# Side-chain replacements in a minibinder against TsaE

The target is the tRNA threonylcarbamoyladenosine biosynthesis protein TsaE from unclassified Mycoplasmatales.

Target sequence: MLPNQSFVIKNLTDLENLADFILPYLQPDIFLLLQGELGTGKTTFTQIIAKKLGIKQTVNSPTFTILQQYKIRNNYYLNHFDFFRLTSQDNLSVFEELTINNLNVIEWPEKNPQFWQNKEHICLTFKLQFFQEKELRLVEVKWNN

Starting binder sequence: NEALEKMRKQLKEVFAFIYKQLYDAQFGDGDDDDDDDDEETEEEFREEMAERYNRVEKRVEAKLAAQ

Here is the predicted structure of the unmutated complex.
């Protein structure tokens, strides 16, 4: 697999390039985990991934409903999870069954690690940084943990 | 069986929401003129969603029975 890497994100084009880098490695039953503070680009990245998969709907974080699905093709969906409101004690068995043979993206994955920790995954950690009073994003990519 | 009833209720609620979101995205407001020759019909959508629901329901029930 690929080595762990960090990417500096200054604009939308940089985020699109990161998506192009990640996309070839996204496969059914592999979990894409998006960590980072509120407003650091996790949902925007998910929208970019969705667009590159041919999904035309606007992607919004499903904070209240936990999951929103988007059709890629017959019997193949993008699952967008948001675990922000969950704890490790929540029973997600129904949602777990919905992940099978689909592409899965999880925002706030650390809220319920049991859902993904024993599954193949790629973790992106979005960090806000300041350099010379300019706001930058740093995205750290970790593979297969 | 209280655990089974809770899981069935959750499954129905989640799937009803998913169904509506996917239906609205594909058949909602906008052009439904037939210039898309690969477009899924409402009947085909309903059949696919019913098959998905049945597969998921069976897996959930099997998982509960194993607990």
């Amino acid at each position: 697999m690929l080595p762990n890497q960090s990417f500096v994100i200054k604009n939308l084009t940089d985020l699109e390039n990161l998506a192009d880098f990640i996309l070839p490695y996204l496969q059914p039953d592999i979990f894409l985990l998006l960590q980072g503070e509120l407003g650091t680009g996790k949902t925007t990245f998910t929208q970019i991934i969705a667009k590159k998969l041919g999904i035309k709907q606007t992607v919004n974080s499903p904070t209240f409903t936990i999951l929103q699905q988007y059709k890629i093709r017959n019997n193949y969906y993008l699952n967008h999870f948001d675990f922000f409101r969950l704890t490790s004690q929540d029973n997600l068995s129904v949602f777990e069954e919905l992940t099978i043979n689909n592409l899965n993206v999880i925002e706030w994955p650390e809220k319920n690690p049991q859902f993904w920790q024993n599954k193949e995954h790629i973790c992106l950690t979005f960090k806000l940084q300041f350099f010379q009073e300019k706001e930058l994003r740093l995205v750290e990519v970790k593979w297969n943990n | 069986n209280e655990a089974l009833e809770k899981m069935r209720k959750q499954l129905k609620e989640v799937f009803a929401f998913i169904y509506k979101q996917l239906y609205d995205a594909q058949f909602g407001d906008g052009d439904d003129d037939d210039d898309d020759d690969d477009e899924e019909t409402e009947e085909e959508f309903r059949e696919e969603m019913a098959e998905r629901y049945n597969r998921v329901e069976k897996r959930v029930e099997a998982k509960l029975a194993a607990q």

Every structure and effect on binding described here is a model's estimate, not a measurement.

1. The binder replacements M7H, E40D, V60E and K63A alter residues that touch target S93, K71, E97 and the E96/E97 pair, respectively. This mutant is predicted to bind far worse, and the model cannot place it reliably. Removing a lysine and adding a glutamate beside an acidic patch may cause repulsion.

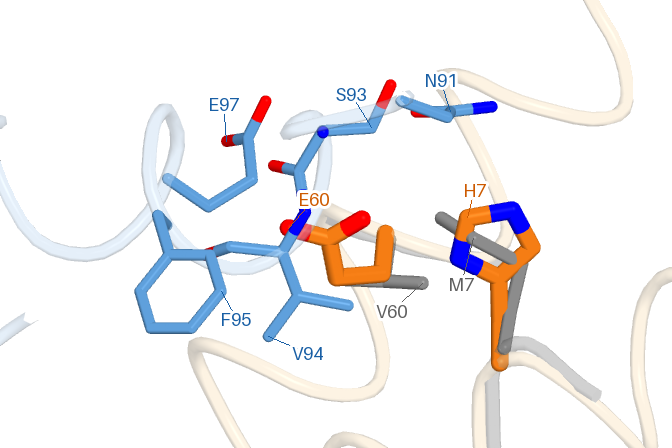
V60E and M7H on the parent's pose near target S93, V94 and E97, with old side chains gray, new ones orange and target residues blue. Throughout, dashed lines are the polar contacts of just the one model drawn; the description keeps to bonds found in a majority of the models.

2. Q10N, I18H, L22P and R59Y change the binder's contacts with target V94, Q69/L98, Q69/Y77 and E97/I100, respectively. A much weaker binder is expected. No reliable complex emerges; proline may disrupt the first helix, and tyrosine cannot keep the salt bridge to target E97.

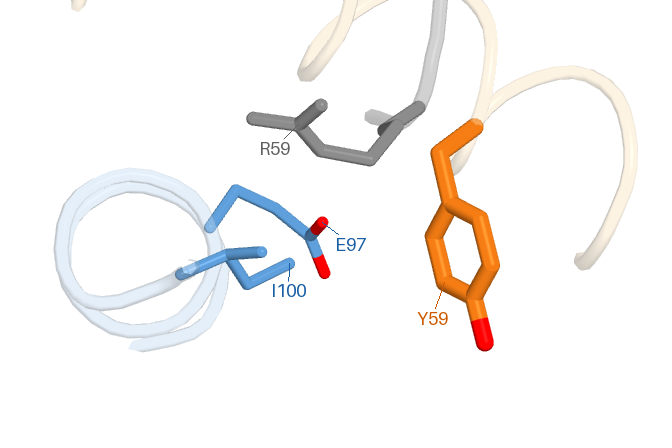
R59Y on the parent's pose, with target E97 and I100.

3. F17Y modifies a ring resting on target T65, and E40Q a loop residue salt-bridged to target K71. By the model, this mutant is more likely to bind, and it becomes the parent sequence. Binder Y17 keeps the T65 contact and hydrogen-bonds to target Q68, while binder Q40 and Q26 hydrogen-bond to target K71. These bonds may outweigh the lost salt bridges to K71.

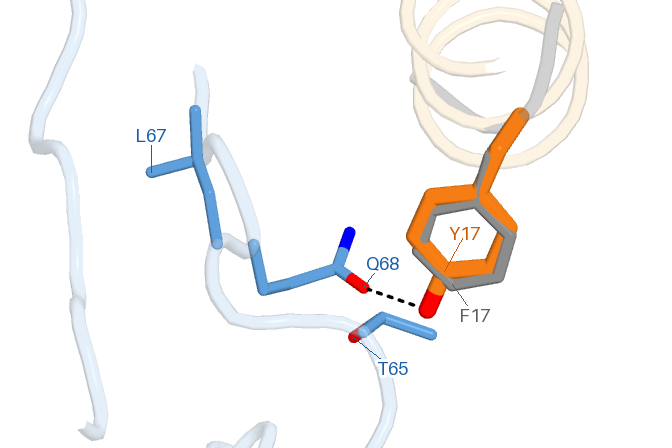
F17Y with target T65, L67 and Q68.

4. M49V replaces a residue grazing target Y77, and K63E a lysine paired with target E96 and E97. Predicted binding is far worse. Binder V49 makes no lasting contact, and binder E63 hydrogen-bonds to target S93 instead. Reversing the charge beside the glutamates is a plausible cause.

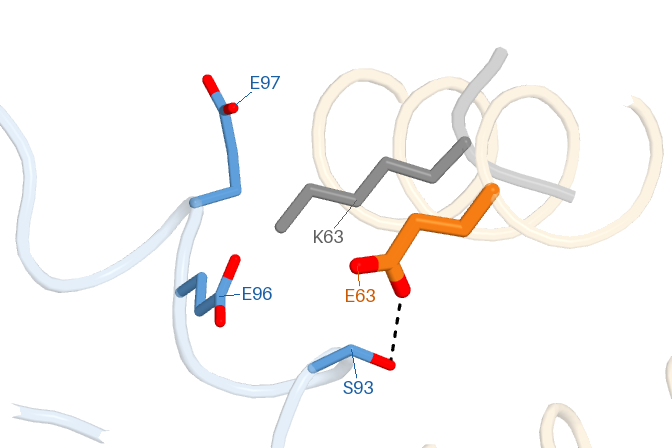
K63E with target S93, E96 and E97.

5. The next mutant combines A3E, M7Q, Q21T and D36E. In the parent sequence, M7 lies against target S93 and V94 and Q21 against target Q68, while the other two lack stable contacts. It is about as likely to bind, by the model, and is not kept. Binder E3 hydrogen-bonds to target N91, but looser contacts at binder Q7 and T21 may offset this.

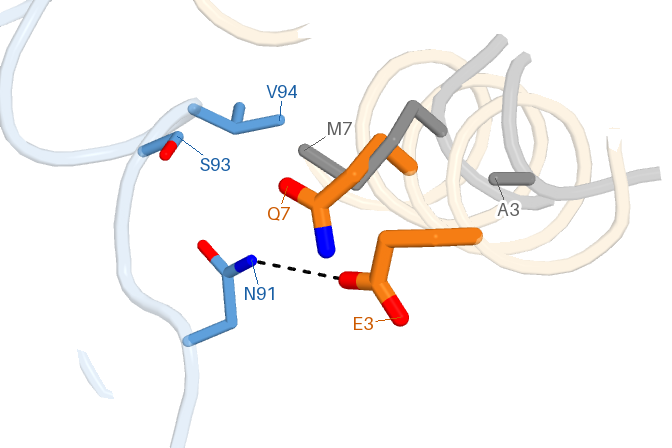
M7Q and A3E with target N91, S93 and V94.

6. Q10Y, F15K and L22Y replace residues touching target V94, L98 and Q69/Y70/Y77, respectively, and D33S changes a loop residue with no steady partner. The result is expected to be a much weaker binder. The binder shifts: its Y22 reaches target L98 and N102, while its L11 and V14 lose target V94 and F95. The larger rings may force it out of position.

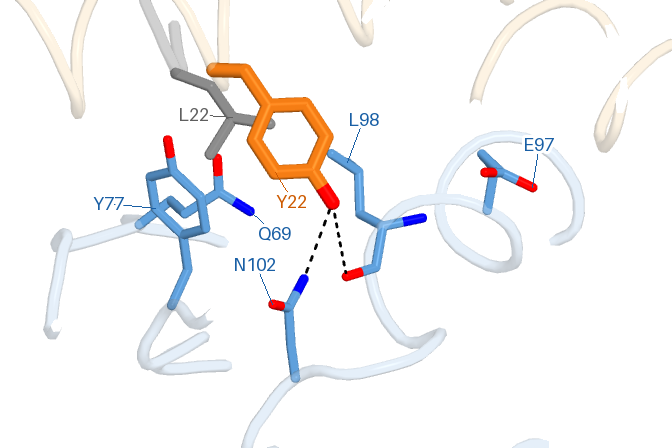
L22Y, with the parent laid onto the new pose, beside target Q69, Y77, L98 and N102.

7. A3E and M7Q now appear alone, replacing an alanine with no stable contact and the methionine against target S93 and V94. The mutant is predicted to bind better and becomes the parent sequence. Binder E3 hydrogen-bonds to target N91 and binder Q7 rests against it, apparently anchoring the start of the helix. Comparison with mutant 5 suggests that Q21T, D36E or both masked the gain.

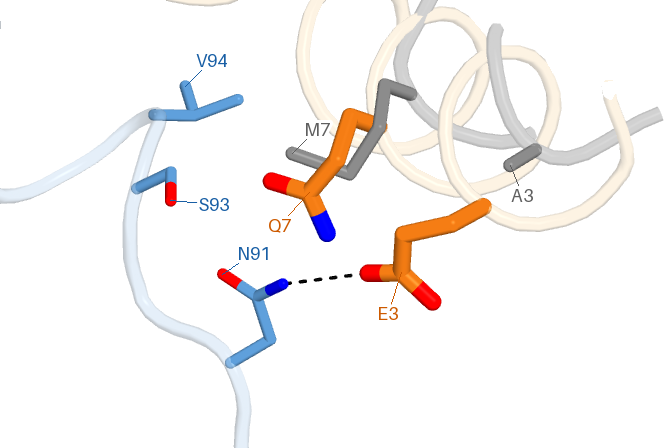
M7Q and A3E beside target N91, S93 and V94.

8. Q10E, Q21H, R52K and K63R alter residues meeting target V94/F95, Q68, Q69/Y77 and E96/E97, respectively. The model finds binding far less likely. Binder E10 disengages, binder K52 lacks the hydrogen bond to target Y77, and binder R63 pairs with target E97 but not E96. Keeping a positive charge may not suffice when side-chain geometry changes.

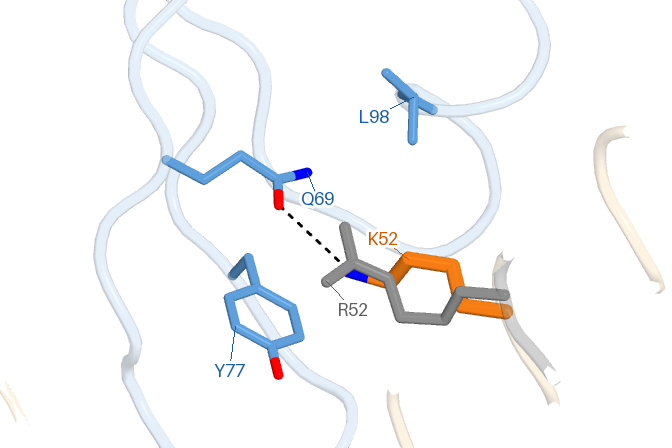
R52K with target Q69, Y77 and L98.

9. L11W, F15I and Y17L change the binder's contacts with target V94, L98 and T65, and E48K replaces a hydrogen-bond partner of target N75 and Y77. This mutant is predicted to bind far worse, and its placement is uncertain. Tryptophan may crowd the interface, and lysine cannot accept hydrogen bonds as glutamate does.

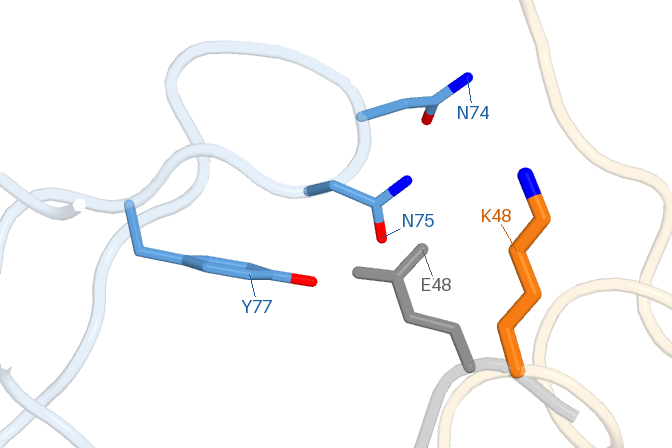
E48K with target N74, N75 and Y77.

10. V14I, F15S, L22I and R52Y replace residues against target V94/F95, L98, Q69/Y70/Y77 and Q69/Y77, respectively. Expected binding is essentially unchanged, so the parent sequence stays. Binder S15 leaves target L98, but binder Y52 covers it and hydrogen-bonds to its backbone and to target Q69 and N102, perhaps compensating.

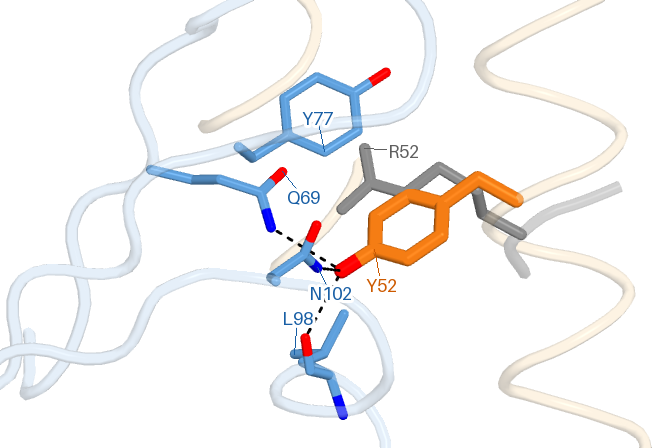
R52Y with target Q69, Y77, L98 and N102.

11. Y17L replaces the ring on target T65, and A25Q enlarges the alanine beside target Q57. The mutant is predicted to bind about equally well and is set aside. Binder L17 still touches T65, and binder Q25 hydrogen-bonds to the backbone of target Q69 and K71. Contacts lost by binder Q40, V56 and V60 may cancel the benefit.

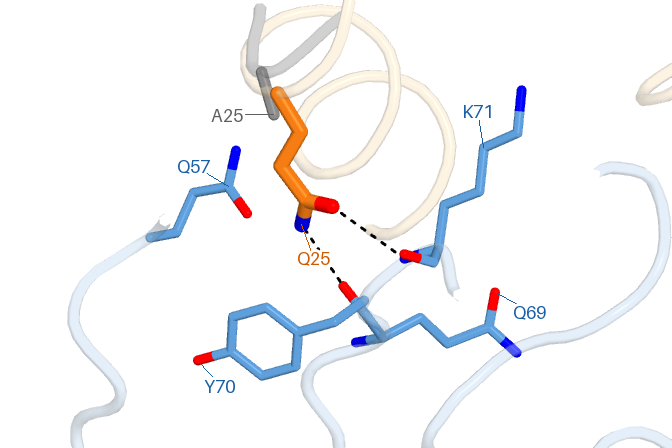
A25Q with target Q57, Q69, Y70 and K71.

12. F15K and V60Y replace hydrophobic residues touching target L98 and S93/V94, respectively. A much weaker binder is expected. Binder K15 has no stable partner, and although binder Y60 reaches target E97, hydrogen bonds to target N91 and Y77 vanish elsewhere. Since F15S was tolerated alongside R52Y, leaving L98 less covered may matter, as may the bulk of Y60.

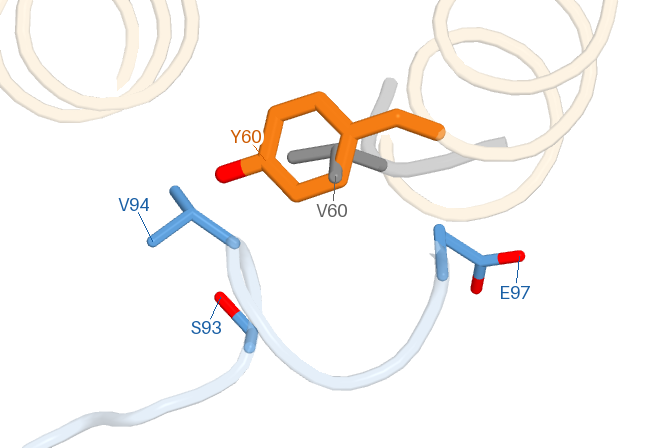
V60Y with target S93, V94 and E97.

13. Q7V, L11W, Q26E and E48T alter the binder's partners for target N91, V94, K71 and N75/Y77, respectively. By the model, this mutant is far less likely to bind. Binder E26 gains a salt bridge to K71 and binder W11 reaches target L98, but the N91 contacts disappear and binder T48 only brushes N75 and Y77. Threonine is probably too short to keep the hydrogen bonds.

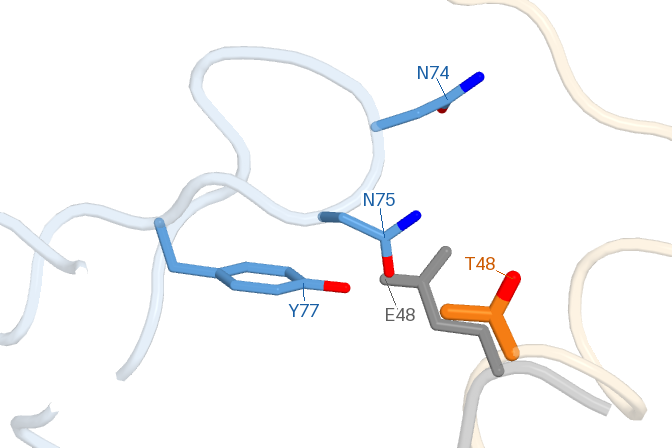
E48T with target N74, N75 and Y77.

14. V56K replaces a valine nestled among target V94, E97 and L98, and R59K an arginine salt-bridged to target E97. Binding is predicted to be far worse, with no dependable arrangement of the complex. A long, charged side chain likely fits poorly between V94 and L98, though R59K may contribute.

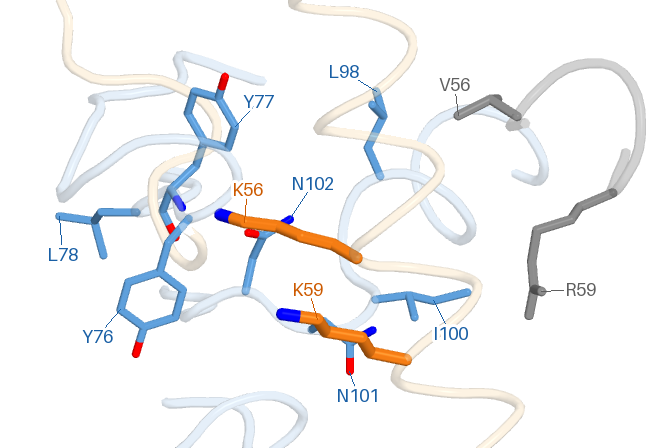
V56K and R59K on the parent's pose, with target Y77, L98, I100 and N102.

15. I18L changes a residue against target Q69 and Q21T one grazing target Q68, while D32G and E57K change residues without steady contacts. The mutant is expected to be a stronger binder and becomes the parent sequence. Binder L18 spans target Q69 and L98, and binder T21 hydrogen-bonds to Q68. Both may help, although Q21T brought no evident gain in mutant 5 and the other two replacements could act indirectly.

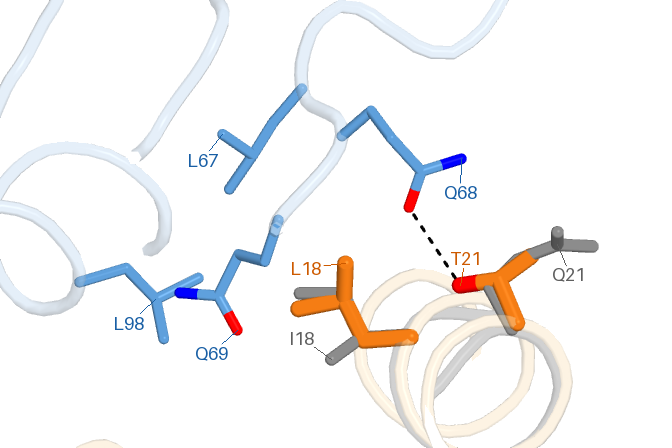
I18L and Q21T with target L67, Q68, Q69 and L98.

16. L22N replaces the leucine against target Q69 and Y77, and V56I the valine among target V94, E97 and L98. The model makes binding much less likely. Binder N22 only skims its neighbours, and binder I56 loses V94. Weaker hydrophobic contact at either site could be responsible.

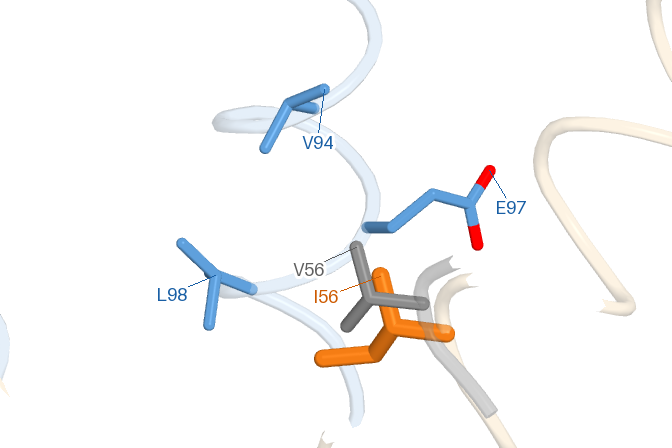
V56I with target V94, E97 and L98.

The best design is mutant 15, which carries A3E, M7Q, F17Y, I18L, Q21T, D32G, E40Q and E57K. It is predicted to bind far better than the starting binder, and the model is confident in its interface.

Final binder sequence: NEELEKQRKQLKEVFAYLYKTLYDAQFGDGDGDDDDDDEQTEEEFREEMAERYNRVKKRVEAKLAAQ

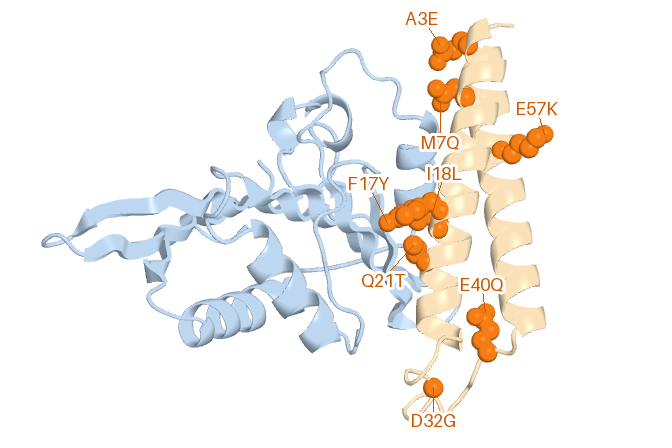
The final complex, with the target pale blue, the binder pale orange and side chains that differ from the start as orange spheres.

The predictions favor a snug hydrophobic surface against target V94, F95 and L98, supplied by binder L11, V14, F15, L18, V56 and V60, with an aliphatic residue at binder position 22 against target Y77. Around it, they favor polar partners: binder E3 and Q7 for target N91, Y17 and T21 for target Q68, Q26 and Q40 for target K71, E48 for target N75 and Y77, and R52 or possibly tyrosine for target Q69. Binder R59 and K63 supply positive charge beside target E96 and E97.

Because replacements always came in groups, individual cautions remain inferences. The predictions argue against acidic residues facing target E96 and E97, large rings at binder positions 10, 11, 22 and 60, lysine at 15 or 56, proline or asparagine at 22, and giving up binder E48 or K63.